The target was an archease domain-containing protein from Planctomycetota.

Target sequence: MYELFEHTADLGLRIIAPDLATLFSEAAVCLFSAVVEDLTTIRESQSWELQIPRDGGLDDLLFDWLRALLSHADVHRVLLGRFDVQVTDAGMHARIFGEPIDRDRHPLSHEVKAITYHGLTIEPRDGGWFAEIIVDI

Starting minibinder: MSLPERRAREKAQEVRQEKLGRSEPIDFELNQIEDVTKRGETPFYATVFDEETRRWHFVRLWVSPDGERIFVAYILQGESHQ

All structures and effects on binding described here are computed predictions, plausible guesses rather than measurements.

## R39F/I70Y

As for R39F/I70Y, the binder ended up with far worse predicted binding than the starting design. The binder's R39 had sat in a loop against the target's F63 and Y117, close to the like charge of target R67. Its I70, on strand 4, had only grazed target D55.

Phenylalanine might seem a natural partner for two aromatic rings, but this mutant could not be placed reliably on the target. That left no new contacts to interpret and no way to divide the blame between the mutations. The starting design remained the current lead.

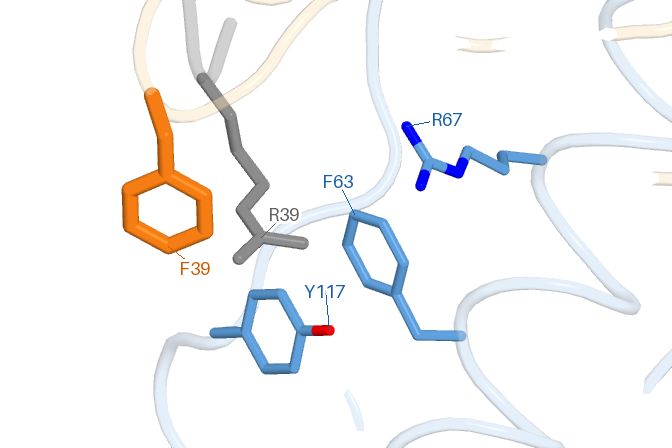
R39F beside target F63, R67 and Y117, with the old side chain in gray, the new one in orange and the target's residues in blue. Throughout, dashed lines are the polar contacts of just the one model drawn; the description keeps to bonds found in a majority of the models.

## K38F

Next came K38F, and the predicted call was a large loss of binding. In the current lead, this loop lysine rested against the target's A114. With phenylalanine there, the binder's position on the target became uncertain. A rigid ring may fit poorly where a flexible, charged chain had been, though there were no dependable contacts to confirm it. The mutation was dropped.

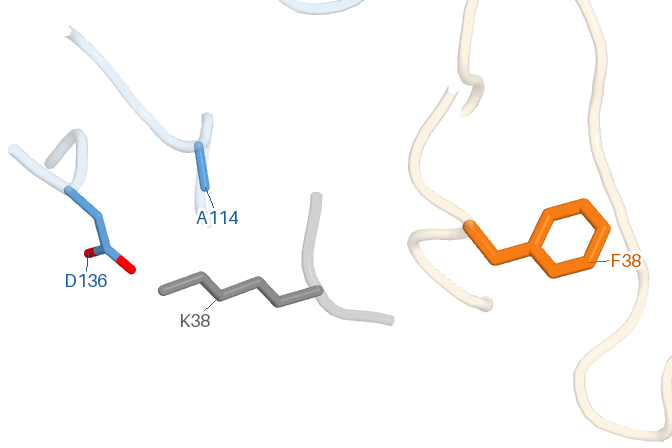
K38F near target A114 and D136, with the mutant laid onto the earlier design's pose.

## Y45L

The Y45L change was predicted to help binding. On strand 2 of the binder, tyrosine had leaned against the target's V75, whereas the smaller leucine only brushed V75 and H76.

The gains appeared elsewhere. Binder R60 settled against target H72, binder A73 met target I52, and binder R39 no longer sat close to the positive charge of target R67. Removing the bulky ring may have let the surrounding surfaces fit together better. Y45L became the current lead.

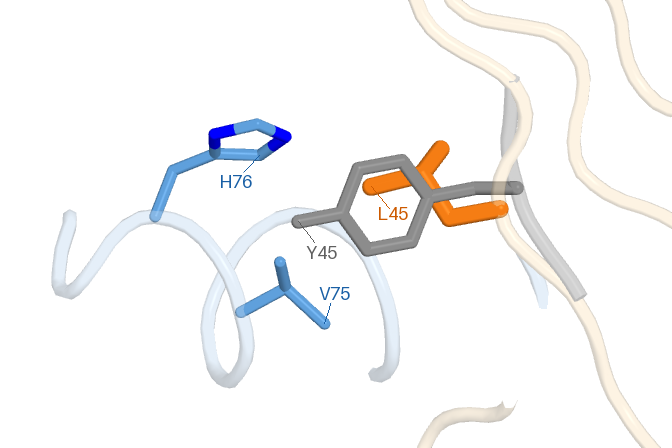
Y45L alongside target V75 and H76.

## L76P/H81A

Carrying L76P/H81A, the binder was expected to attach far less firmly. Its L76, on strand 4, had touched the target's E49 and shared a backbone hydrogen bond with it. Its H81, in the tail, had only skimmed target S45 and S47.

No trustworthy arrangement of the complex emerged. Proline is the likelier culprit, since it lacks a backbone amide hydrogen and tends to disrupt pairing between strands, but neither mutation was tried alone. Both were discarded.

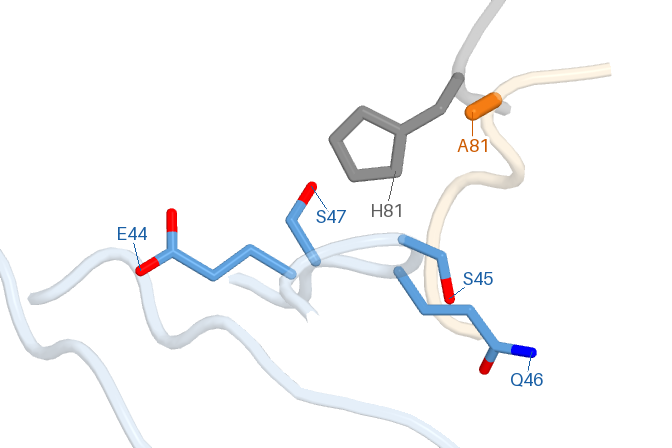
H81A near target E44, S45, Q46 and S47.

## F58S

With F58S, the binder ended up binding worse in the prediction. The phenylalanine on strand 3 had lain against the target's H76, while serine made no lasting contact with the target. A broad ring can cover a histidine side chain in a way that a short, polar group cannot, which probably explains the loss. The current lead kept F58.

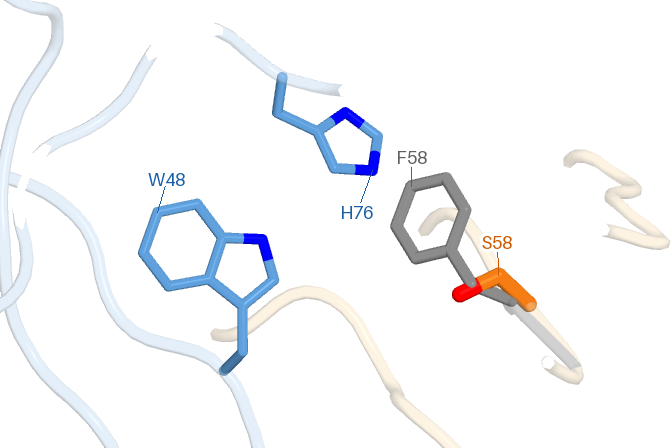
F58S with target W48 and H76.

## R60I

For R60I, the predicted call was stronger binding. In the current lead, this strand 3 arginine lay along the target's S71 and H72 and formed hydrogen bonds to both, as well as to H76. Isoleucine gave up those bonds but stayed against S71, and the binder's nearby W62 gained a contact with target A68.

Hydrogen bonds do not always pay their way, because polar groups must shed water to make them. A compact, branched side chain that favors strands may simply have fitted better against this target helix. R60I joined Y45L in the current lead.

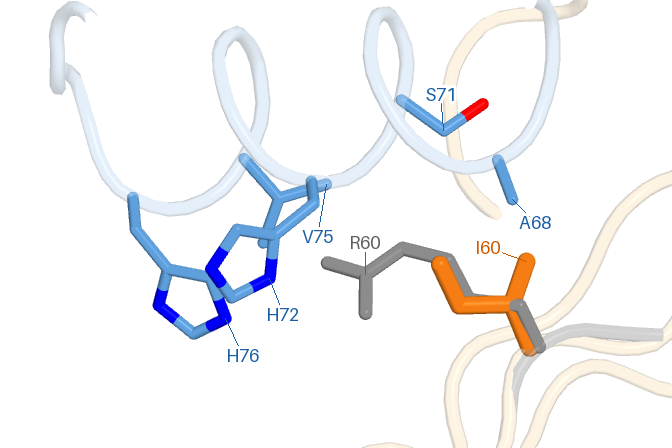
R60I facing target A68, S71, H72, V75 and H76.

## H81N

The H81N change was computed to be about neutral for binding. Neither histidine nor asparagine held a persistent contact with the target from this spot near the binder's end, so there was apparently little to gain or lose. The current lead stayed as it was.

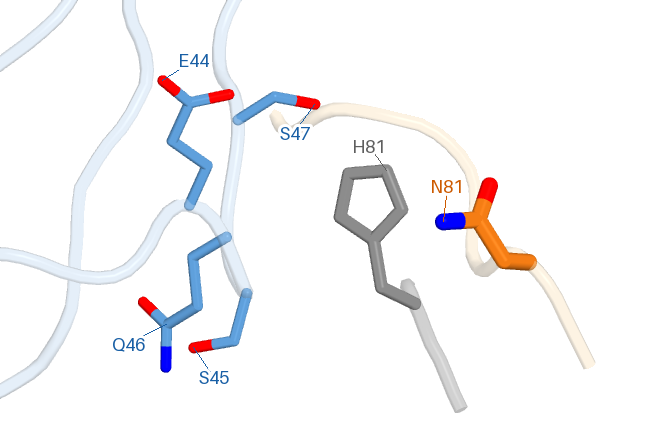
H81N with target E44, S45, Q46 and S47.

## G78Q

Carrying G78Q, the binder was predicted to attach about as firmly as before. The glycine, in the loop after strand 4, had made a backbone hydrogen bond to the target's S47. Glutamine preserved it and added contacts with target S47, W48 and E49, while binder S80 gained a hydrogen bond to the backbone of target S45.

In exchange, target E49 lost its salt bridge to binder R55 and its packing with binder L76. The gains and losses may have cancelled, and G78Q was not kept.

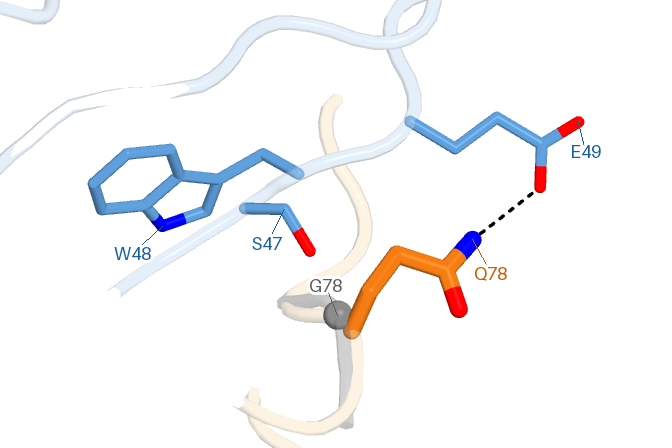
G78Q beside target S47, W48 and E49.

## R39E

As for R39E, predicted binding ended up roughly where it had been. The binder's arginine had contacted both F63 and Y117 on the target, and glutamate retained only Y117. A negative charge in the neighborhood of target R67 might have offset the lost contact, though no new salt bridge appeared. A positive charge did not seem essential here, but the current lead kept R39.

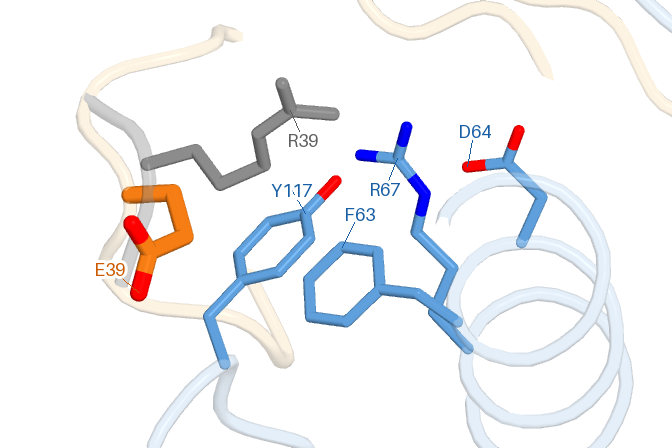
R39E among target F63, D64, R67 and Y117.

## I75K

The predicted call on I75K was a large reduction in binding. This strand 4 isoleucine had nestled among the target's W48, L50 and H72. Lysine still reached L50 and H72 and made hydrogen bonds to H72 and H76, but it lost W48.

Elsewhere, binder F71 met target P53 and binder E79 gained a backbone hydrogen bond to target S47, while binder W62 parted from target A68. The new contacts probably could not repay the cost of putting a charge into a largely hydrophobic patch. I75 stayed.

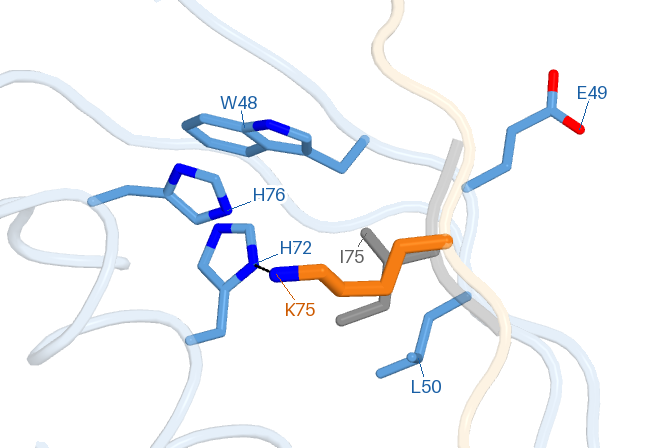
I75K with target W48, E49, L50, H72 and H76.

## K38N

The K38N change made little difference to modelled binding. In the current lead, the binder's lysine formed a salt bridge with the target's D136, whereas asparagine came only within glancing reach of A114 and D136.

The salt bridge thus seemed dispensable. Together with K38F, which was tried on the starting design, this suggested that the position accepts a small polar residue much more readily than an aromatic one. K38 was retained.

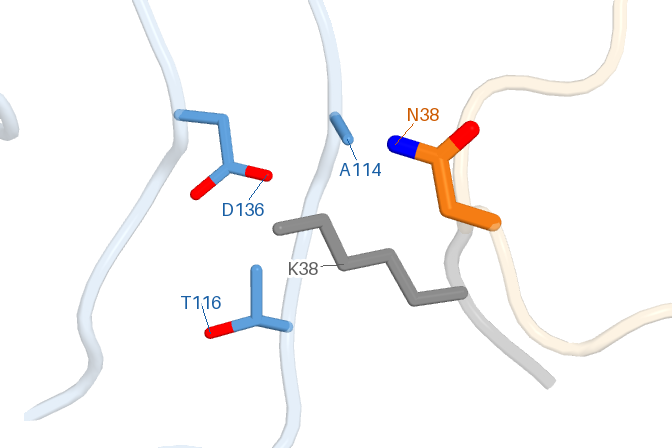
K38N near target A114, T116 and D136.

## H81Q

Carrying H81Q, the binder was expected to hold on with about equal firmness. Like histidine and asparagine, glutamine found no stable partner on the target. The contact between binder W62 and target A68 disappeared without an evident cost. This tail position again looked tolerant, and the current lead was unchanged.

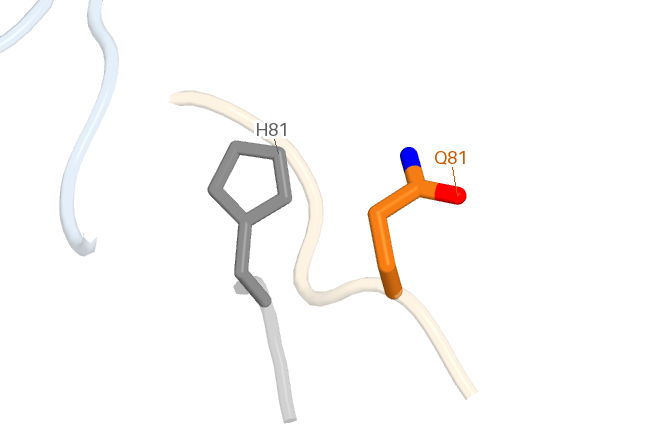
H81Q with the old binder laid onto the new pose and no target residue close enough to be drawn.

## I33W/I75M

With I33W/I75M, the binder ended up far worse off in predicted binding. Its loop residue I33 had touched the target's V75, and tryptophan reached both V75 and S71. At binder position 75, methionine kept the same target neighbors as isoleucine: W48, L50 and H72. Binder R39 gained a hydrogen bond to target Y117, while binder V36 lost contact with target R67.

These modest shifts do not explain so large a drop. Tryptophan may have strained the loop, or flexible methionine may have filled its site less well, but the two could not be separated. Neither was carried forward.

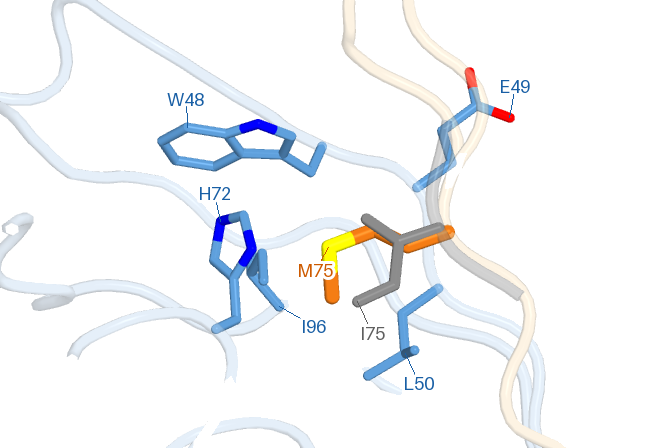
I75M among target W48, E49, L50, H72 and I96.

## F71Y

For F71Y, the predicted call was essentially no change in binding. The strand 4 phenylalanine had rested against the target's D64 and R67. Tyrosine made only faint contact with those residues and with target D55, and binder R39 picked up a hydrogen bond to target Y117. Adding a hydroxyl to the ring apparently brought no net benefit in these charged surroundings, and the mutation was set aside.

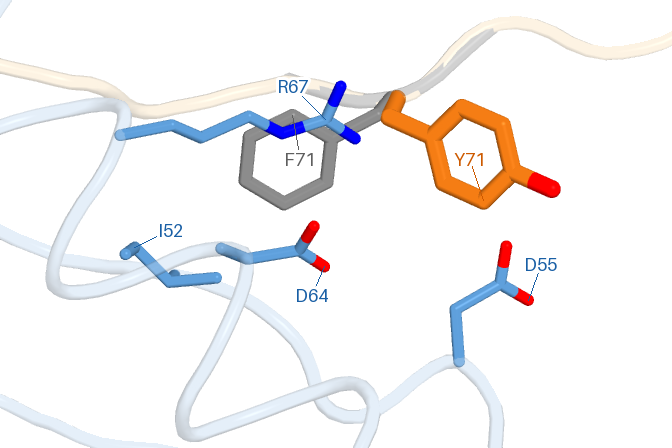
F71Y beside target I52, D55, D64 and R67.

## K19R

The K19R change was about neutral for predicted binding. From helix 1 of the binder, lysine had made a hydrogen bond to the target's Q51, and arginine did the same, although binder W62 slipped away from target A68. The two long, positive side chains seemed interchangeable for this job. The current lead kept K19.

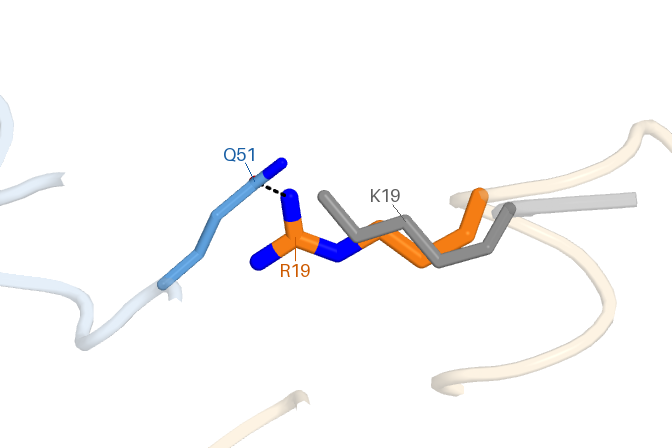
K19R next to target Q51.

## R16L/F71N

Carrying R16L/F71N, the binder was predicted to attach far more firmly. Position 16, on helix 1, had no sustained contact with the target as either arginine or leucine. At position 71, the ring that had lain against target D64 and R67 gave way to an asparagine that formed a hydrogen bond with target D55.

A small amide plausibly suits this charged patch better than either phenylalanine or tyrosine. Still, F71N was never tried alone, and R16L could have contributed through the binder's own fold, so the credit belongs to the pair. Both entered the current lead.

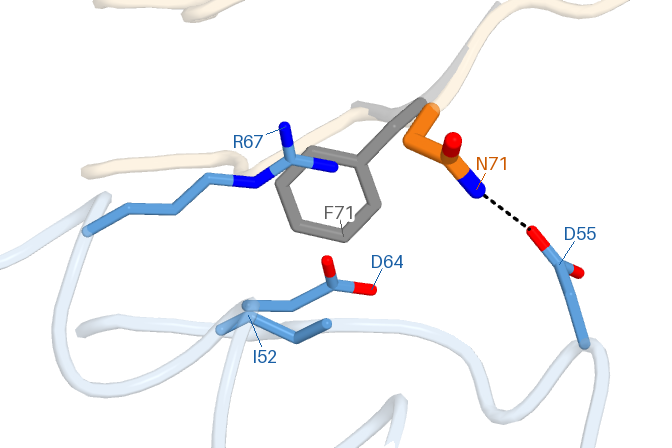
F71N beside target I52, D55, D64 and R67.

## What this target wants

The best design overall carried R16L/Y45L/R60I/F71N. Its predicted binding was far better than that of the starting design, and its interface was modelled with confidence.

Final minibinder: MSLPERRAREKAQEVLQEKLGRSEPIDFELNQIEDVTKRGETPFLATVFDEETRRWHFVILWVSPDGERINVAYILQGESHQ

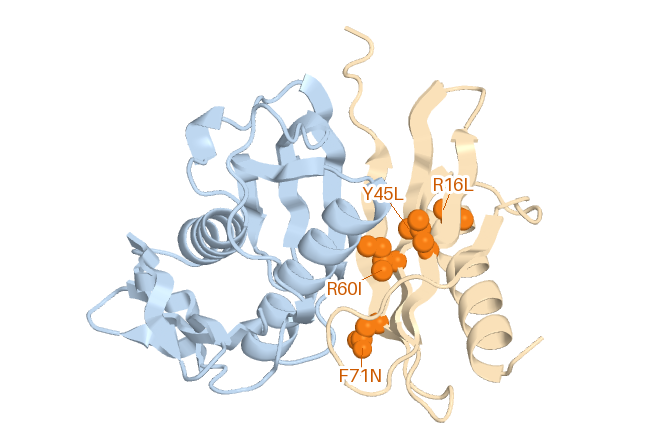
The whole final complex, with the target in pale blue, the binder in pale orange and the side chains that differ from the start as orange spheres.

The predictions favored a binder that paired with a target strand, through backbone hydrogen bonds from binder Y74, L76 and G78 to target Q51, E49 and S47. Beside that pairing, they favored hydrophobic isoleucine at binder position 75, against target W48, L50 and H72. A small polar asparagine at binder position 71 reached target D55 and did well, at least in combination with R16L.

Across the target's helix, the preferred binder residues were an aromatic F58 against target H76 and moderately sized nonpolar side chains at 45 and 60. In the final complex, binder I60 and W62 both met target A68. The binder's loop supplied another anchor, with V36 bonded to the backbone of target I115 and E41 forming a salt bridge with target R67, though neither was varied.

The polar replacements tried at binder positions 19, 38, 39, 78 and 81 made little difference. What the predictions argued against was a positive charge at 75, a small polar residue at 58 and an aromatic ring at 38. With less certainty about which mutation was responsible, they also disfavored R39F/I70Y, I33W/I75M and the mutant that put proline into the pairing strand.